Researcher: The target is a bacterial ArsR family transcriptional regulator.

Its sequence: MKRTTSLTLVGKALAHPLRERMLWMLGDGERCGCEFAPELDVDPSIVSRYLAVLERAGLVNSRREGIRVMWQLADPQLLEILERVAELANEKVT

The starting minibinder: SSAIVIILVAVELAKAFYPENEDAYKAMEDDDDLSDEEFLSKMKDVLEKILKKEITERQRRLAKEAIEMIDEEMDED

Folding the sequences together gives this model.
């Protein structure tokens, strides 16, 4: 698998602010896919597409639990990394 | 250290300094709307504009590292 493909998939996936917000929603543990649409106030079909994009980029994983699909971060350290990167991006000149 | 972390820095810097671009990204709901080369070129343009702003030395170093990574990716064909 080429590094370039993985790199742009991640960059494109997280350029969209709602997809990044979905990652933050997973910070406390896995969630049912059903929770995203009402929280984000978007159509469920849009949520399904966003989850597919995040999964294709390797940022989230899913598992079936009965009739529910449960989603989780692919790497438990992802949000620690994003938190540090967000702090850096908002760093102020002093 | 990994390329993934560097691309995350680039994306988050772009959001912090140019939040108005958010509407353009929302319009790109399909990955195929923008080629990989077009995405990397636009990201480089944004990072170069950020380098002209009053930023911390750490932000400056990381923006330069991200530009170098993008240049390497675009040169690989």
């Amino acid at each position: 698998m080429k590094r370039t493909t993985s790199l742009t998939l991640v960059g494109k996936a997280l350029a969209h602010p709602l997809r990044e917000r979905m990652l933050w929603m997973l910070g406390d543990g896995e969630r049912c896919g059903c929770e995203f649409a009402p929280e984000l106030d978007v159509d469920p079909s849009i949520v399904s597409r966003y989850l597919a994009v995040l999964e294709r980029a390797g940022l989230v994983n899913s598992r079936r639990e009965g009739i529910r699909v449960m989603w989780q971060l692919a790497d438990p350290q992802l949000l620690e990394i994003l938190e540090r990167v967000a702090e850096l991006a908002n760093e102020k000149v002093t | 250290s990994s390329a993934i972390v560097i691309i995350l820095v680039a994306v988050e810097l772009a959001k912090a300094f140019y939040p108005e671009n958010e509407d353009a990204y929302k319009a790109m709901e399909d990955d195929d709307d923008l080629s990989d080369e077009e995405f990397l070129s636009k990201m480089k343009d944004v990072l170069e504009k950020i380098l002209k702003k009053e930023i911390t030395e750490r932000q400056r170093r990381l923006a330069k590292e991200a530009i170098e990574m993008i240049d390497e990716e675009m040169d690989e064909d």

Modeller: All the structures and effects here are computed predictions, with none measured by experiment.

Researcher: What does I4W/D31N do to the binder? I4 rests against target V10, and D31, in a loop, against target V53.

Modeller: The variant ranks worse. W4 reaches target L78 and I81 instead of V10, N31 meets target K12, and the binder's second helix shifts its contacts. The bulky indole may disturb the fit, though either mutation could be responsible.

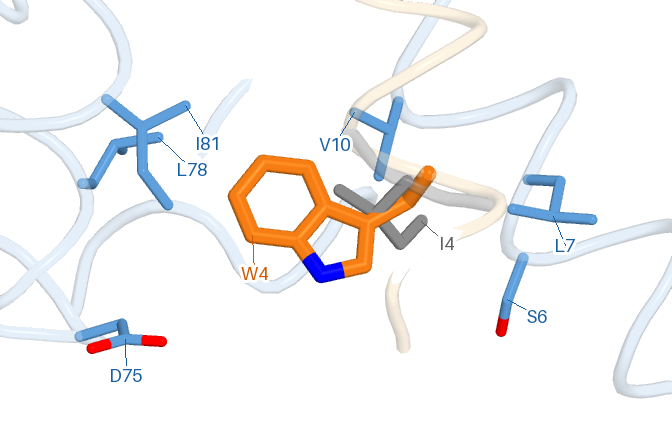
I4W near target V10, L78 and I81, with the old side chain gray, the new one orange and target residues blue. Each close-up shows one of several predicted models, with close polar atoms joined by dashes; the text goes by what most predictions agree on, which may be fewer bonds.

Researcher: What about V9K/K15N/A16W/D36S? Binder V9 and A16 touch target V85 and A89. K15 bonds to the target's L14 backbone and E20, and D36 to its T8 and K12.

Modeller: Predicted affinity is far lower, and no reliable bound arrangement emerges. Losing two salt bridges while putting charge and bulk at small hydrophobic contacts could explain that, but the effects cannot be separated.

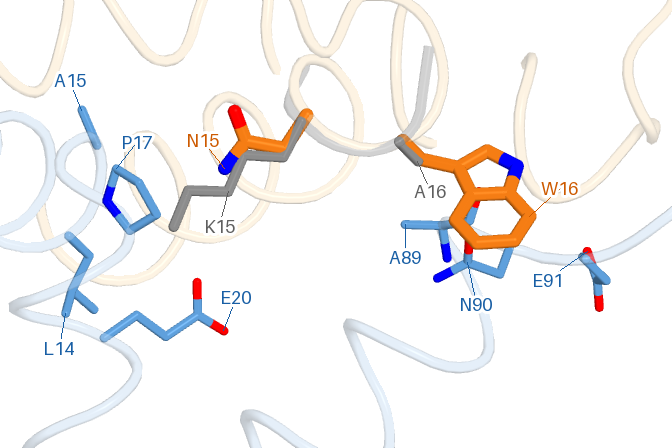
K15N and A16W laid onto the parent's pose, near target L14, E20 and A89.

Researcher: And V5A/E12P in the first helix? V5 only grazes target I81, while E12 lies against target V85, close to the like charge of target E20.

Modeller: By the model, this is much less likely to bind, and its placement is uncertain. Proline lacks the amide hydrogen that a helix needs, so distortion probably outweighs any relief from removing the charge.

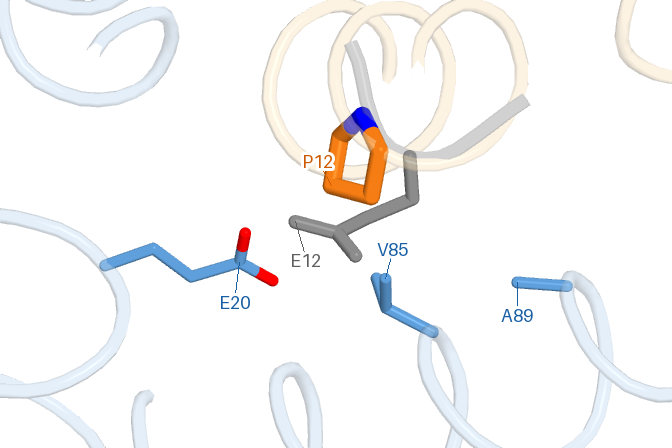
E12P with target E20, V85 and A89.

Researcher: How does I7V/M43F fare? Binder I7 contacts target L7 and V10, and M43 has no consistent target partner.

Modeller: It ranks far worse. V7 keeps only target L7, and contacts with target G11, P17 and L82 disappear elsewhere. Valine may be too short here, or F43, still without a target partner, may upset the binder's own packing.

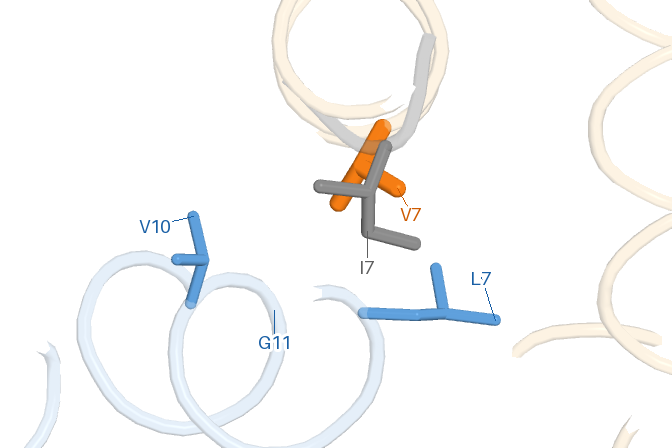
I7V beside target L7, V10 and G11.

Researcher: Take V5P/L8K/E22L/T56N. V5 is near target I81, L8 and E22 touch target L82 and P17, and T56 hydrogen-bonds to target E91.

Modeller: These are expected to reduce affinity sharply, and no dependable complex is predicted. Plausible causes include a proline within the first helix and a charged lysine facing a hydrophobic patch.

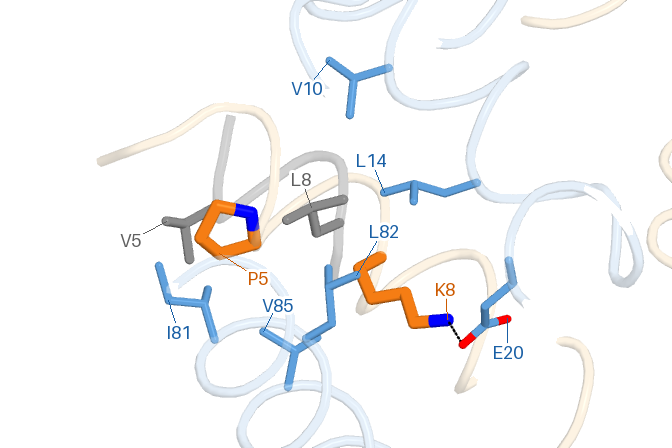
L8K and V5P near target I81, L82 and V85.

Researcher: What happens with I7M/E73L? I7 sits against target L7 and V10. E73, in the fourth helix, forms a salt bridge with target R3 and touches its T4 and L7.

Modeller: Predicted affinity is higher, so this becomes the parent. M7 contacts target L7 and G11, while L73 keeps target T4 and L7 without the salt bridge. Flexible methionine and nonpolar leucine may fit better around target L7, though neither is tested alone.

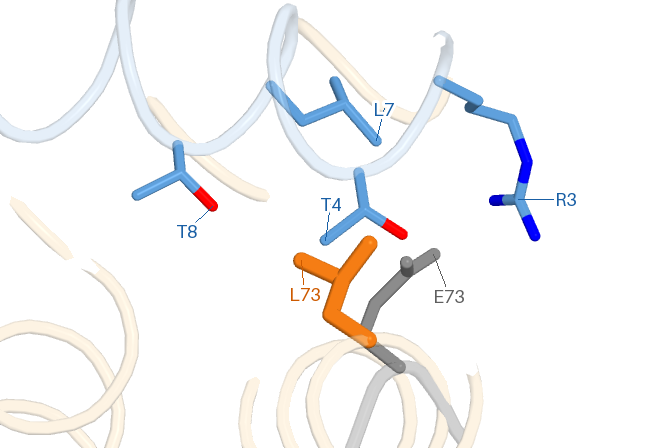
E73L with target R3, T4, L7 and T8.

Researcher: On that parent, what does A16L/F39H do? A16 touches target A89, and F39 lies over target G11 and K12.

Modeller: The variant ranks far worse and has no trustworthy docked position. Leucine may crowd a space sized for alanine, and the more polar histidine may cover the glycine surface less well than phenylalanine.

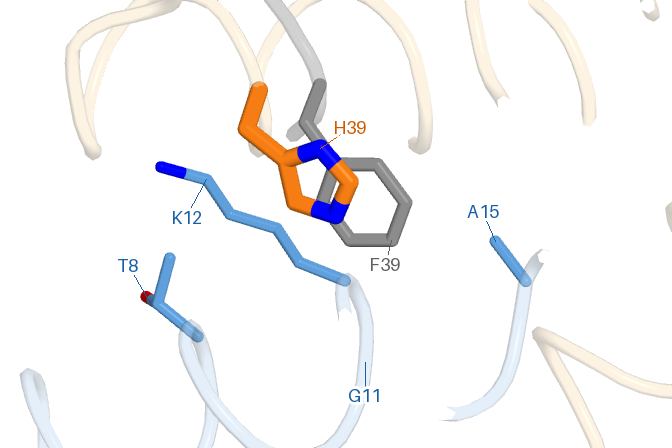
F39H beside target T8, G11, K12 and A15.

Researcher: How about K15I/E54R? K15 pairs with target E20, hydrogen-bonds to its L14 backbone and touches its A15. E54 contacts target V93.

Modeller: This is less likely to bind, by the model. R54 still meets target V93, but I15 rests on target P17 and makes neither polar bond. Losing the lysine's charged tip is the likelier cause.

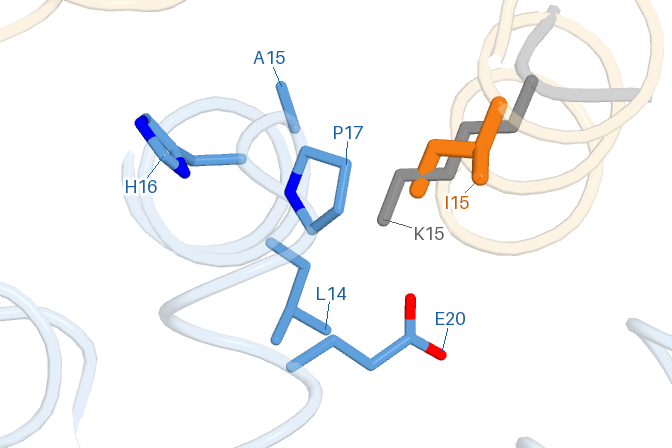
K15I near target L14, P17 and E20.

Researcher: Consider M7I/E22P/L73E/E76D. M7 touches target L7 and G11, E22 target P17, and L73 target T4 and L7. E76 hydrogen-bonds to that same T4.

Modeller: Predicted affinity is lower. E73 and D76 both form salt bridges with target R3, but I7 loses target G11 and P22 has no lasting contact. The added charge pairs apparently fail to offset the other changes.

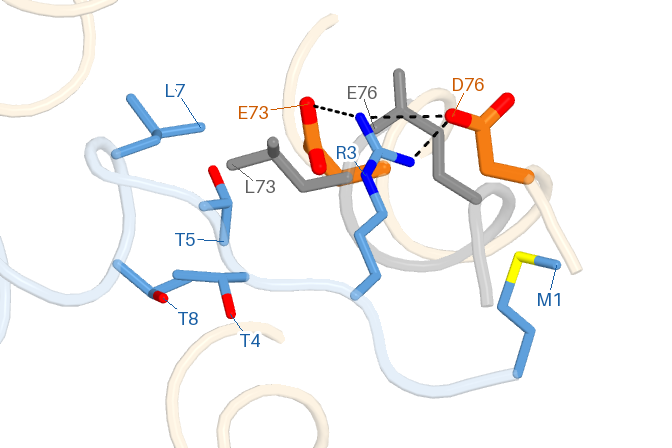
L73E and E76D with target R3, T4 and L7.

Researcher: What of L8V/E29W? L8 lies against target L82 and V85, while E29, in a loop, just brushes target R49.

Modeller: It ranks about level, so the parent stays. V8 keeps only target V85, and W29 spreads over target A15, H16 and P17. A loss and a gain may cancel, or both may matter little.

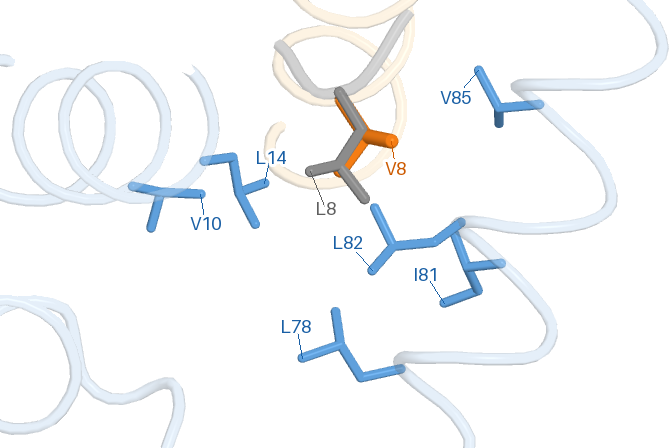
L8V among target V10, L82 and V85.

Researcher: And E12F/D30Y/D36E/E54P? E12 sits by target V85 and E20, and D30 has no regular partner. D36 touches target T8 and pairs with its K12, while E54 meets target V93.

Modeller: This set is expected to enhance affinity, and all four mutations pass into the parent. F12 contacts target E20, L82, V85 and A86. E36 trades the salt bridge for a hydrogen bond to target T5, while Y30 and P54 make little or no contact. My inference is that phenylalanine removes charge repulsion and fills a largely hydrophobic patch, but its share is not isolated.

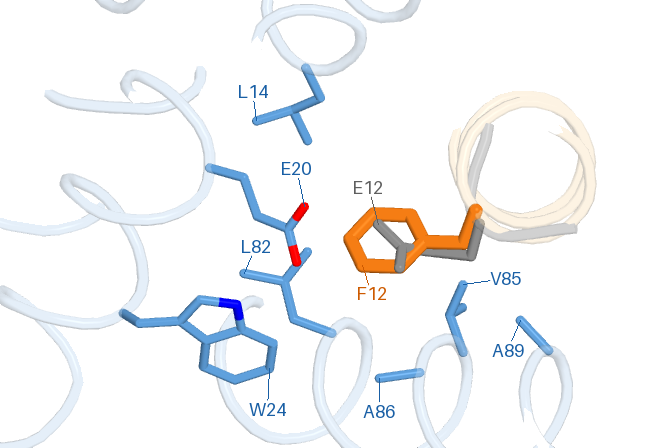
E12F with target E20, L82, V85 and A86.

Researcher: What does M7L/I55V change? M7 contacts target L7 and G11, and I55 scarcely reaches target V93.

Modeller: The variant ranks worse. Both new side chains keep the same partners, so their contacts do not explain it. Farther away, binder L73 loses target R3, and binder D77 loses a salt bridge with target K2.

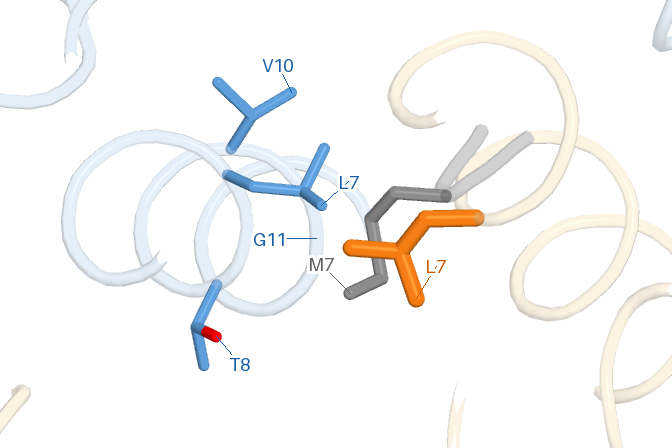
Binder M7L beside target L7, V10 and G11.

Researcher: How does V5L/K15L compare? V5 skims target I81, and K15 holds the target's L14 backbone and E20.

Modeller: Predicted affinity is much lower. Both leucines make only glancing contact, and the hydrogen bond and salt bridge at position 15 are gone. As with the earlier replacements of K15, this suggests that its amine matters, although other mutations always accompany the change.

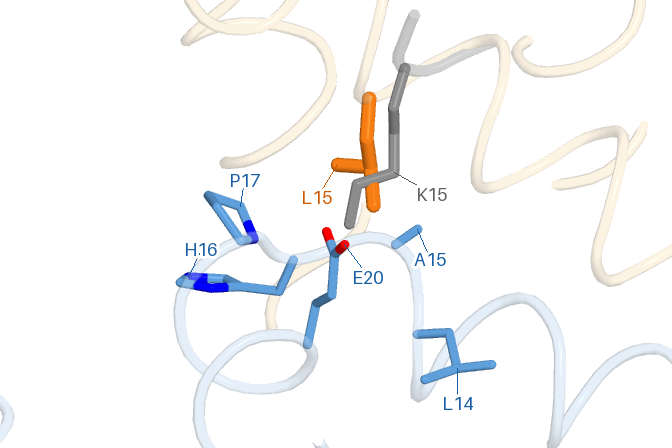
K15L near target L14, A15 and E20.

Researcher: What about I4E/F12Q/E36D/F39Y? On the target, I4 grazes L7 and V10, and F12 covers E20, L82, V85 and A86. E36 bonds to target T5, and F39 lies on target T8, G11 and K12.

Modeller: By the model, it is far less likely to bind. D36 and Y39 add hydrogen bonds to target T8 and the G11 backbone, and E4 touches target L7, but Q12 retains only target V85. The extra polar bonds probably cannot repay the lost aromatic packing.

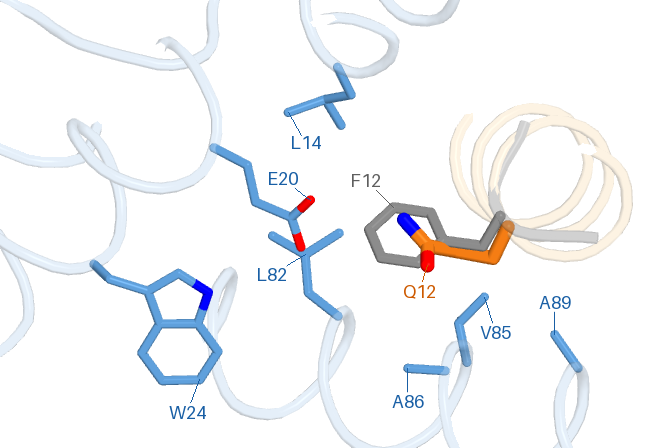
F12Q with target E20, L82, V85 and A86.

Researcher: Then V9T/D23E/Y25A/D31N? V9 touches target V85, D23 has no stable contact, Y25 covers target A15 and H16, and D31 pairs with target R19.

Modeller: Predicted affinity is about unchanged, and the parent is kept. The new residues touch the target lightly or not at all. Binder V11 and K15 pick up target A15, and Y30 picks up target H16, which may compensate.

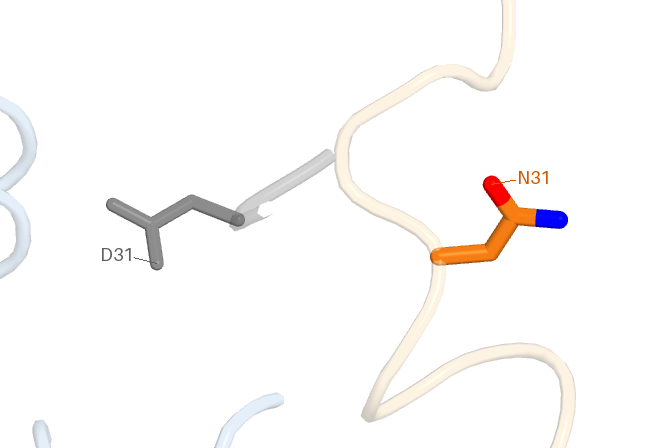
D31N, with the old binder laid onto the new pose and no target residue close enough to draw.

Researcher: What comes of Q59F/L62I in the fourth helix? Q59 hydrogen-bonds to the backbone of target L88, A89 and E91, and L62 leans on target L88.

Modeller: The pair is expected to reduce affinity greatly, leaving no well-defined binding mode. Glutamine's amide seems to cap the end of a target helix, which phenylalanine cannot do. Isoleucine's different branching may add to the cost.

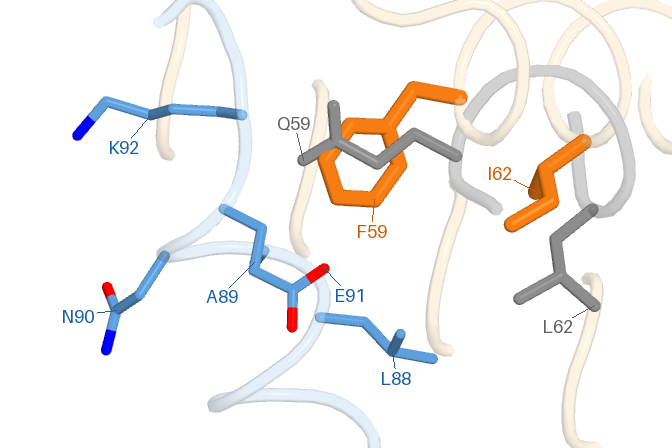
Q59F and L62I near target L88, A89 and E91.

Researcher: And A3P/E29M? A3 contacts target L7, and E29 hardly reaches target R49.

Modeller: It ranks about the same and is not carried forward. P3 keeps target L7 and M29 finds target A15, while contacts with target K2 and R3 are lost elsewhere. Proline is probably tolerated because a helix's first turn does not need its amide hydrogen.

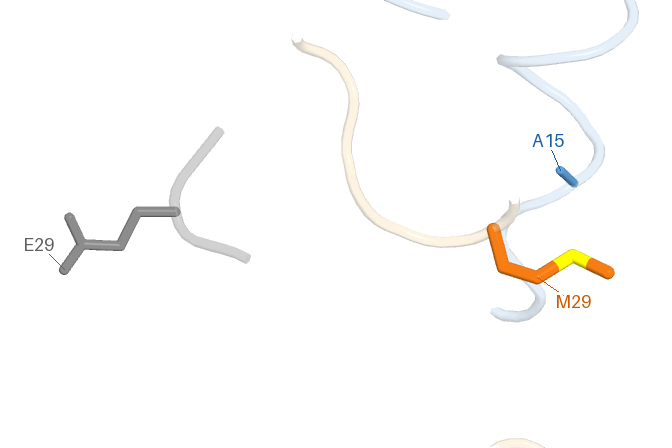
E29M near target A15, with the old binder laid onto the new pose.

Researcher: Which design is best overall?

Modeller: The one combining I7M/E73L with E12F/D30Y/D36E/E54P, which ranks far better than the start and has a confidently predicted interface.

Its sequence: SSAIVIMLVAVFLAKAFYPENEDAYKAMEYDDDLSEEEFLSKMKDVLEKILKKPITERQRRLAKEAIEMIDELMDED

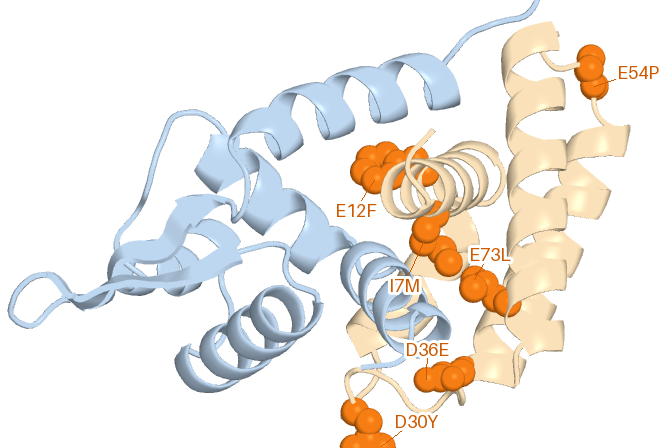
The whole final complex, with the target pale blue, the binder pale orange and side chains that differ from the start as orange spheres.

Researcher: What does this target want from a binder?

Modeller: The predictions favor a hydrophobic face on the first helix: methionine at 7 against target L7 and G11, and phenylalanine at 12 against target L82, V85 and A86. The best design also keeps a small A16 against target A89, F39 over target G11, and L73 beside target L7. Around that packing, the predictions favor specific polar groups, with K15 reaching the target's E20 and L14 backbone, and Q59 its backbone from L88 to E91.

They argue against proline within the first helix beyond its opening turn, lysine at 8 or 9, an acidic or polar residue at 12, and hydrophobic replacements at 15 or 59. Binder positions 3, 23, 25 and 29 appear more tolerant, and extra salt bridges or hydrogen bonds do not rescue the variants that give up packing. Since every variant combines mutations, each of these preferences remains an inference.